# Side-chain replacements in a minibinder against an ascorbate-specific EIIA protein

The target is the ascorbate-specific PTS system EIIA component from Bacillota: MISDILKKENVQILDGVSSWQEAIYVSTKNLVEKGYVTKNYPKKIIELTQKYGAYYVLGPDVALVHARPEDGVIHKQLAITLLRKPVKFEGKEDTVRLIIALAAEDSQSHLKVLKQIAEILSDSRKLQSIIKADDADNLYEKFVNAS

The starting design is a 94-residue minibinder: MDMEEEMLEMYDEAQELLEEGDLEKAFALLKELAEKLEKRVKKSGDPRAEDHFDDMKDIKLSDVVDSLTEDQFKQNLINAFDFFYLIYVYYLKN

The predicted pose of the binder on its target:
């Protein structure tokens, strides 16, 4: 279940960011500070982006930012950042407002969570409701209850 | 059997092969999954699905090939299956 790896304290709403690099740092900040990932994790996401492009931009408004398990994952966790102003990632036509940062080790439980995330994010009505969240608590509830 | 059920069976088979230490067969199964998914993505005609799958395939297969330890190989192989499944659910299941 998403609620098993997403805590309210790891959900935030920001006005915007100045670059896609900043988007990665702000979206992973709590994962680093709370010890779910090392400081190296966001740096690896940036390295992978520069090498492979923004492989985590799924479609309009949505990114699922992540790196490899060996890139500094300590404990599985999600963090959610909603940007009021969208950010553009190099090489992608779609802009992003909803960033889900994923720290994933491995296990059968990742398939269930990834399925739930994909089903929510591919549903335009659910996605628009999530993007219109009033505050972080509302954003958390909408995301957890959308499944 | 629909494609989702087939992907989940391939995932279970890959995990069994990894537990048995048959890394070569597990990787062959991952490549087979990627080929099946690629055909469905191309058939869909969705340029977002094609673009995202191309990027994801490149990075996830490279992660496995470039693994430095058996543990990293196993983790990266499972991770690749996870994200190929995500692409299926996000772009193709509906």
């Amino acid at each position: 279940m998403i609620s098993d790896i997403l805590k309210k304290e790891n959900v935030q709403i920001l006005d915007g960011v100045s670059s896609w690099q900043e988007a990665i740092y702000v979206s992973t900040k709590n994962l680093v500070e709370k010890g779910y990932v090392t400081k190296n994790y966001p740096k690896k996401i940036i390295e992978l982006t520069q090498k492979y492009g923004a492989y985590y931009v799924l479609g309009p408004d949505v990114a699922l930012v992540h790196a490899r398990p060996e890139d500094g994952v300590i404990h599985k966790q999600l963090a959610i950042t909603l940007l009021r102003k969208p950010v553009k990632f190099e090489g992608k036509e779609d802009t992003v407002r909803l960033i889900i940062a994923l720290a994933a080790e491995d296990s059968q439980s990742h398939l269930k969570v990834l399925k739930q995330i994909a089903e929510i994010l591919s549903d335009s009505r659910k996605l628009q409701s999530i993007i219109k969240a009033d505050d972080a608590d509302n954003l958390y509830e909408k995301f957890v209850n959308a499944s | 059997m629909d494609m989702e059920e087939e992907m989940l069976e391939m995932y279970d088979e890959a995990q069994e092969l990894l537990e048995e230490g048959d890394l070569e067969k597990a990787f062959a199964l991952l490549k087979e999954l990627a080929e099946k998914l690629e055909k469905r993505v191309k058939k869909s005609g969705d340029p977002r699905a094609e673009d995202h799958f191309d990027d994801m395939k490149d990075i996830k297969l490279s992660d496995v090939v470039d693994s430095l330890t058996e543990d990293q190989f196993k983790q990266n192989l499972i991770n690749a299956f996870d994200f190929f499944y995500l692409i299926y659910v996000y772009y193709l299941k509906n």

The site includes a largely hydrophobic target surface around Leu58, Leu111, Leu114 and Ala118, a patch around Tyr52 and Tyr55, and a polar loop from His66 to Glu70. The binder meets it mainly with helices 3 and 4.

All structures and binding changes here come from calculation, not experiment. Each candidate is built on and compared with the parent, the best design so far.

## Candidate 1: D55N, S62D and N79M

This combination is predicted to bind far worse. Binder Asp55, in helix 3, loses its packing on target Tyr55 and its salt bridge to target Lys92, which neutral asparagine cannot form. The pose shifts, and the binder's Met79 lies against target Leu48 and Tyr55.

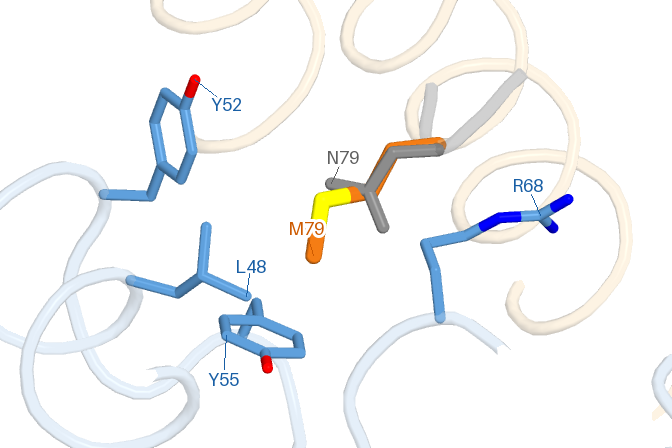
N79M near target Leu48, Tyr52, Tyr55 and Arg68, with the old binder overlaid on the new pose (old side chain gray, new orange, target residues blue). The close-ups each come from a single predicted structure, whose polar contacts are dashed; the text counts only contacts that most of the models share.

## Candidate 2: F83Y

Predicted binding is essentially unchanged, and the parent stays. In helix 4, tyrosine keeps the phenylalanine's contact with target His66 but loses target Leu102. The added hydroxyl seems tolerated, without benefit.

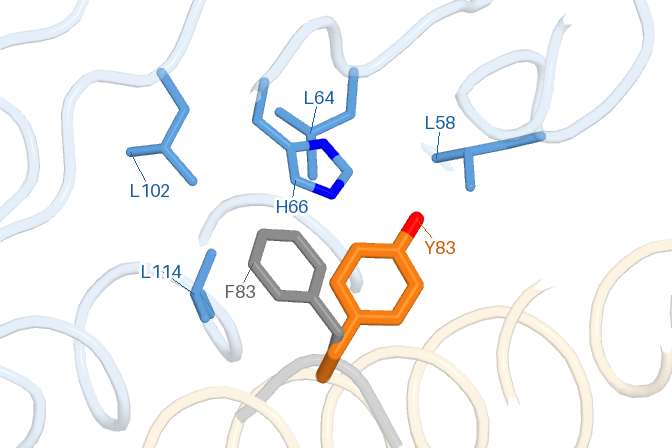
F83Y among target Leu58, Leu64, His66, Leu102 and Leu114.

## Candidate 3: R48H, D55N and D63S

The calculation strongly disfavors these helix 3 replacements. Binder position 48 trades a salt bridge with target Asp94 for a hydrogen bond, while positions 55 and 63 let go of target Lys92 and Arg68. Removing charges that complement the target probably hurts, though the individual costs cannot be separated.

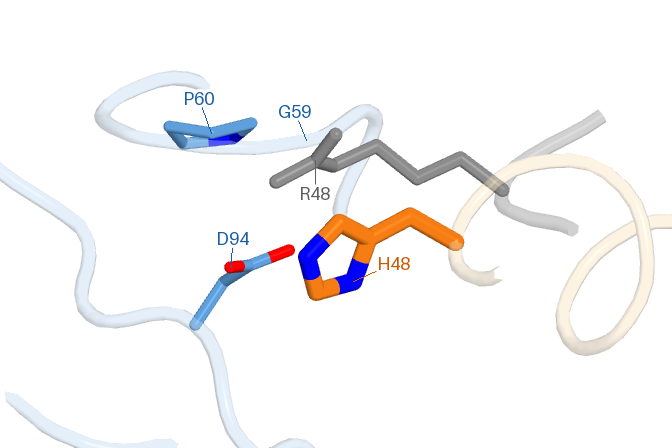
R48H beside target Gly59, Pro60 and Asp94.

## Candidate 4: M56E

This candidate is a much poorer predicted binder, with no reliable pose. Binder Met56 in helix 3 only grazes target Tyr55 and His66, so contacts explain little. A charge may be costly where a nonpolar side chain sat.

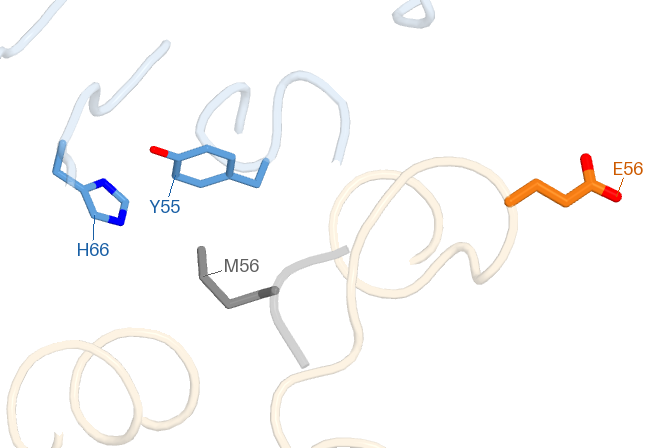
M56E, overlaid on the parent's pose, near target Tyr55 and His66.

## Candidate 5: N79M

On its own, N79M is predicted to destabilize the complex greatly. The helix 4 methionine keeps asparagine's contact with target Pro69 and adds target Ala104, while binder Val89 leaves target Lys115. These modest changes do not account for so large a loss.

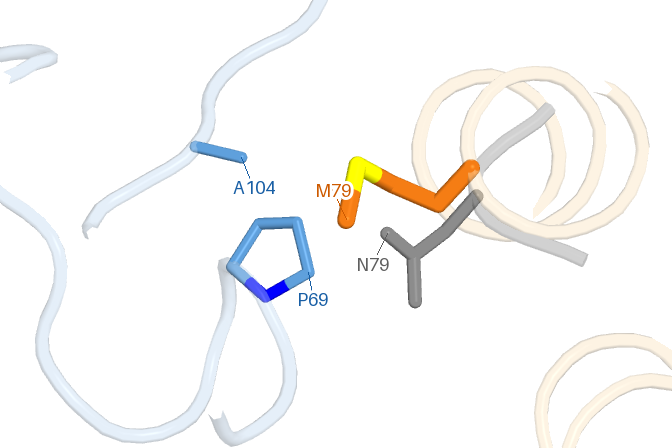
N79M with target Pro69 and Ala104.

## Candidate 6: D58P, I59Y and N79M

The trio is predicted to bind much worse. Binder Ile59 nestles against target Leu48, Tyr52 and Tyr55, whereas tyrosine finds no lasting contact and the pose moves. Proline may also distort helix 3, and N79M is already disfavored alone.

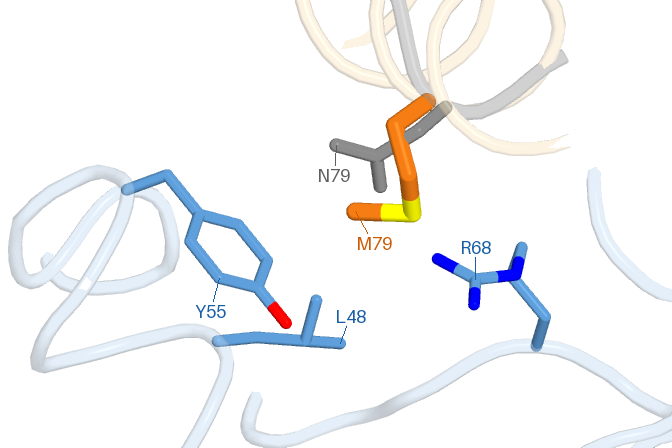
N79M near target Leu48, Tyr55 and Arg68, with the old binder overlaid on the new pose.

## Candidate 7: V89L

The calculation heavily disfavors V89L. Like valine, the leucine in helix 4 touches target Lys115 and Ala118, but neighboring binder Tyr90 loses Ala118. The longer side chain may crowd a close fit.

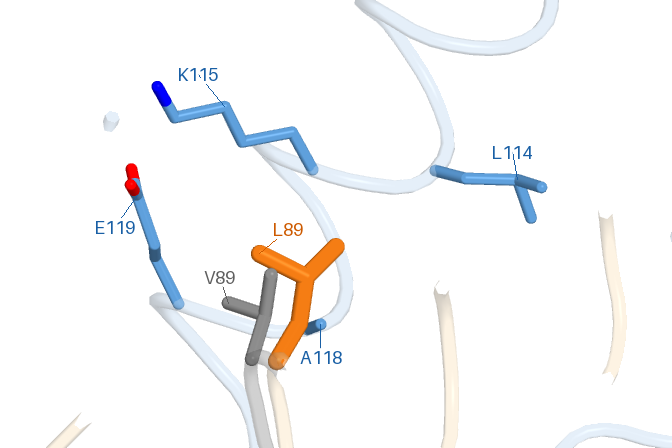
V89L facing target Leu114, Lys115, Ala118 and Glu119.

## Candidate 8: H52T

H52T makes a far poorer predicted binder. Binder His52, in helix 3, hydrogen-bonds to the backbone of target Tyr55 and rests on target Leu58. Threonine does neither, and binder Asp51 loses its salt bridge to target Lys92. Branching at the β-carbon, which helices accommodate poorly, may contribute.

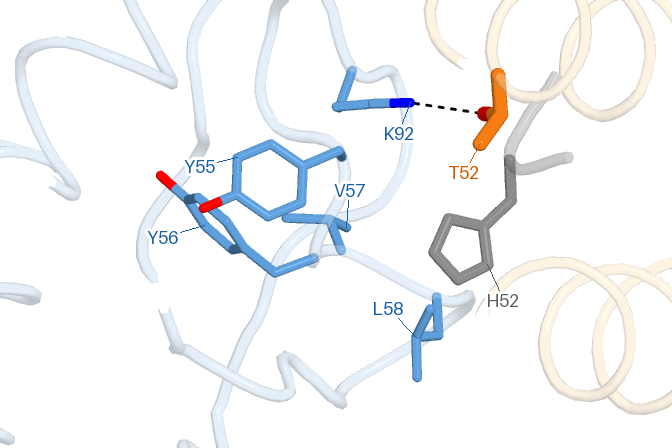
H52T near target Tyr55, Tyr56, Val57, Leu58 and Lys92.

## Candidate 9: D12Q, K93M and N94D

Together these are predicted to bind far worse, and no dependable pose emerges. Lys93, in the binder's terminal loop, sits near the like charge of target Lys115 but pairs with target Glu119. Methionine can do neither. The other two positions have little or no target contact, so the cause remains uncertain.

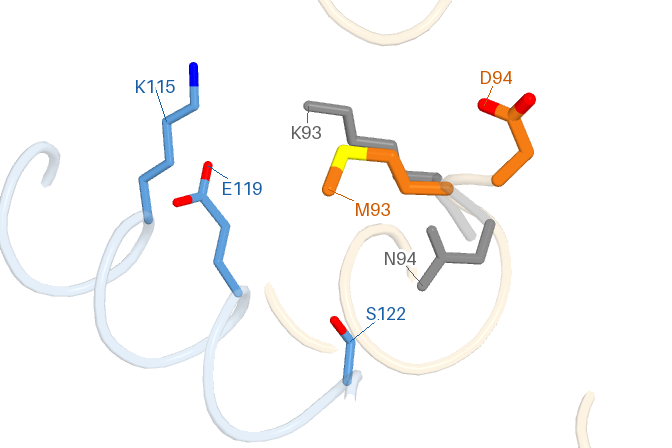
K93M and N94D near target Lys115, Glu119 and Ser122.

## Candidate 10: Y11R, L86F and Y90V

This set is predicted to bind better and becomes the parent. In helix 4, Leu86 touches only target Leu114, whereas Phe86 reaches target Leu58, Leu64, Leu114, Ile117 and Ala118. Binder position 90 shrinks, keeping only target Ala118, and Arg11 in helix 1 retains tyrosine's contact with target Leu111. Binder Ser62 also gains a hydrogen bond to target Tyr52.

Plausibly, the phenyl ring fills the hydrophobic surface while valine leaves it room. No replacement is tested alone, so the credit belongs to the set.

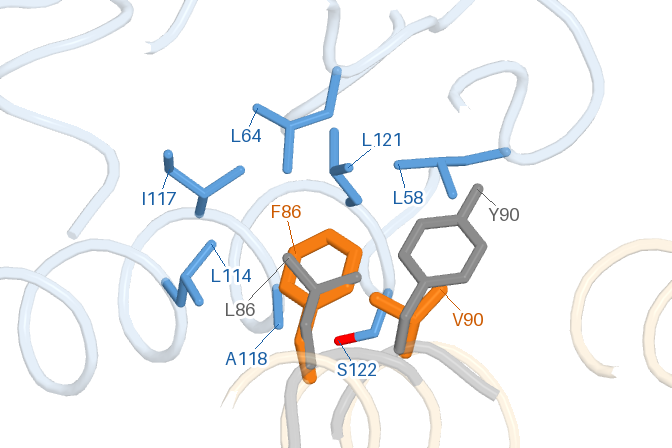
L86F and Y90V against target Leu58, Leu64, Leu114, Ile117, Ala118, Leu121 and Ser122.

## Candidate 11: D66E, F83R and F86M

The calculation disfavors this combination by a wide margin. Binder Glu66 gains a salt bridge to target Lys51, but Arg83 gives up target His66 and Leu102, and Met86 no longer reaches target Leu58. Losing both rings and placing a charge among leucines probably outweighs the new pairing.

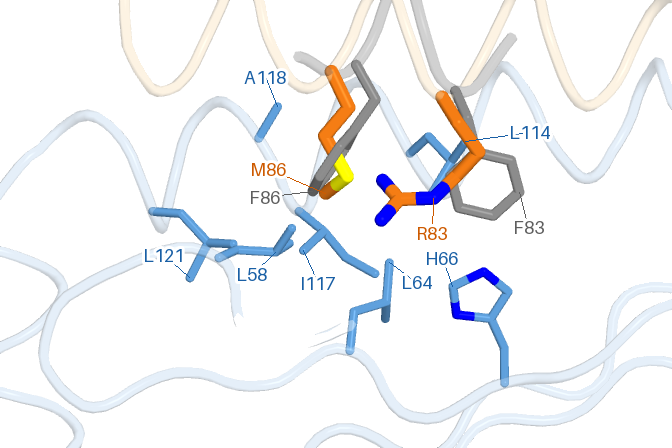
F86M and F83R among target Leu58, Leu64, His66, Leu114, Ile117, Ala118 and Leu121.

## Candidate 12: N76Y

N76Y is predicted to destabilize the complex severely, leaving its pose uncertain. Binder Asn76, in helix 4, hydrogen-bonds to target Glu70. Tyrosine also has a donor group, but its different reach presumably does not suit that bond.

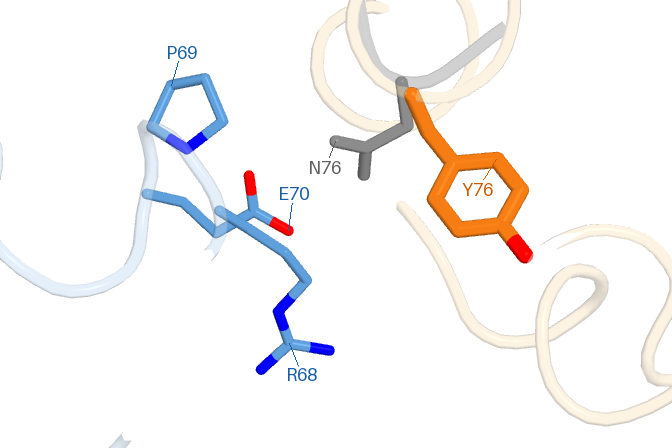
N76Y, overlaid on the parent's pose, beside target Arg68, Pro69 and Glu70.

## Candidate 13: R48K

The calculation finds little difference, so the parent is retained. Lysine loses arginine's packing on target Pro60 but keeps the salt bridge to target Asp94, suggesting that charge matters more than shape here.

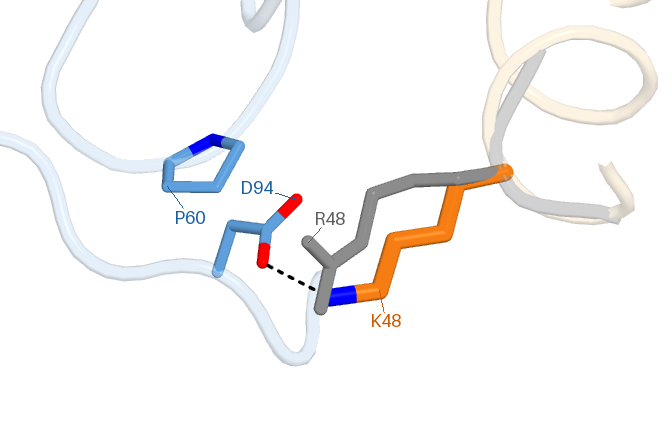
R48K with target Pro60 and Asp94.

## Candidate 14: N76S

Serine here gives a much poorer predicted binder, without a trustworthy pose. It is polar but probably too short to reach target Glu70. With larger and smaller side chains both disfavored, asparagine's particular geometry appears important.

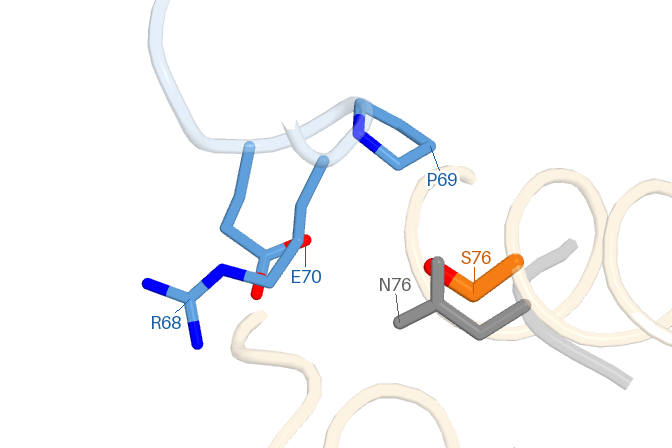
N76S beside target Arg68, Pro69 and Glu70.

## Candidate 15: D51N, Q72D and N76F

This candidate is predicted to bind far worse and cannot be placed reliably. Binder Phe76 has no side-chain donor for target Glu70, and Asp72 puts a like charge where glutamine touches that glutamate. Either could contribute, while binder Asp51 has no stable target contact in this parent.

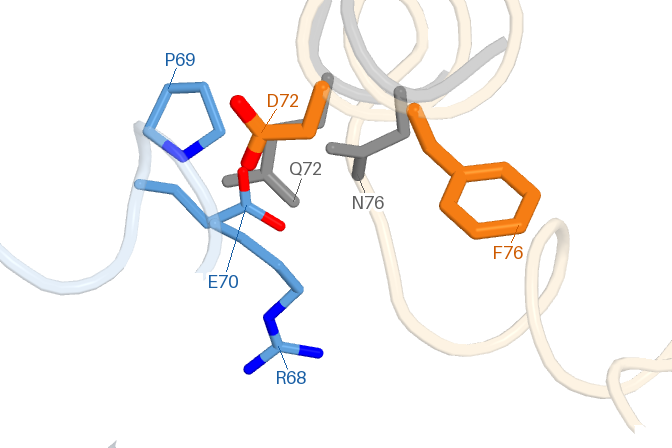
Q72D and N76F, overlaid on the parent's pose, near target Arg68, Pro69 and Glu70.

## Candidate 16: D58M, K60Y and D82F

These replacements are strongly disfavored by the calculation. Binder Met58 settles on target Tyr52, and Phe82 extends from target Leu111 to Ser107 and Leu114. However, binder position 60 loses its hydrogen bond to target His66, and binder Ser62 loses its bond to Tyr52. The added packing apparently cannot compensate.

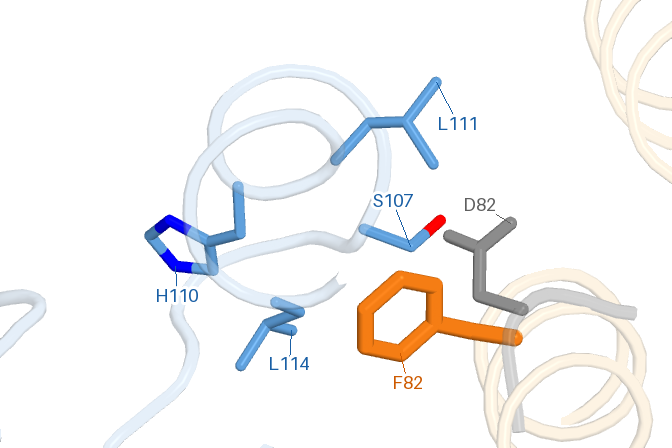
D82F against target Ser107, His110, Leu111 and Leu114.

## Candidate 17: D55W

D55W is predicted to bind much worse. Tryptophan lies against target Tyr52 and Tyr55 but forfeits the salt bridge to target Lys92, and the hydrogen bonds of binder Lys60 and Ser62 disappear. Both D55N candidates also lack this charge, which suggests that it matters.

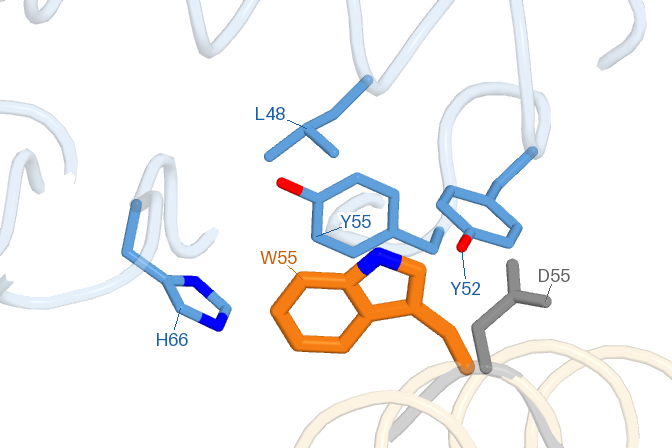
D55W near target Leu48, Tyr52, Tyr55 and His66, with the old binder overlaid on the new pose.

## Candidate 18: H52S

H52S is a better predicted binder and is carried forward. In this parent, binder His52 hydrogen-bonds to the backbone of target Val57 and Gly59, while serine merely brushes target Val57 and Leu58. Binder Asp51 regains target Lys92, and binder Asp63 forms a salt bridge with target Arg68.

A small, unbranched residue may let helix 3 settle more favorably. Threonine was tried on a different parent, however, so branching need not explain the contrast.

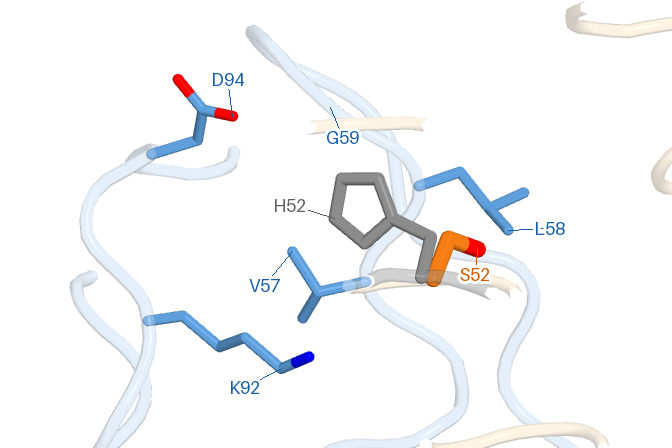
H52S near target Val57, Leu58, Gly59, Lys92 and Asp94.

## The final design

Candidate 18 is the best overall, carrying Y11R, H52S, L86F and Y90V. It is predicted to bind far better than the starting design, with a confidently modelled interface.

Its sequence is: MDMEEEMLEMRDEAQELLEEGDLEKAFALLKELAEKLEKRVKKSGDPRAEDSFDDMKDIKLSDVVDSLTEDQFKQNLINAFDFFYFIYVVYLKN

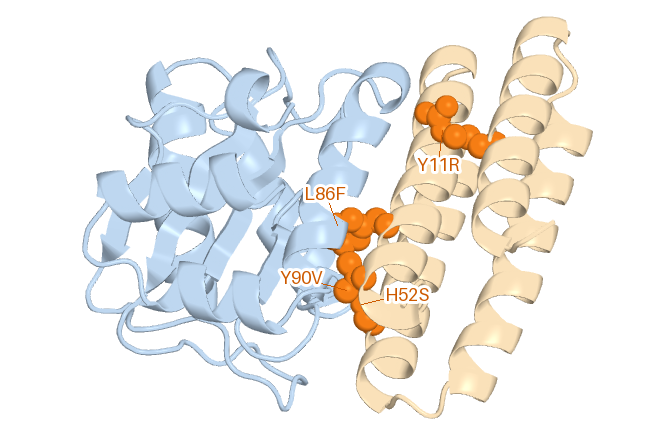
The final complex, with the target pale blue, the binder pale orange and side chains that differ from the start as orange spheres.

## What this target wants

The predictions favor a hydrophobic center on binder helix 4: Phe86 against the target surface around Leu58 and Leu114, alongside compact valines at 89 and 90 and an aromatic ring at 83. On helix 3, they favor keeping Ile59 against target Leu48, Tyr52 and Tyr55, with serine at 52 in the final background.

Around this center, the favored designs keep matched polar partners. Binder position 48 offers arginine or lysine to target Asp94, binder Asp55 pairs with target Lys92, and binder Asn76 bonds to target Glu70. Binder Lys60 and Asp63 meet target His66 and Arg68, though neither is tested alone.

The calculation disfavors each tested substitute for binder Asn76, as well as glutamate at 56, methionine at 79, leucine at 89 and threonine at 52. It also argues against trading salt bridges or hydrogen bonds for bulky rings, even when those rings add packing.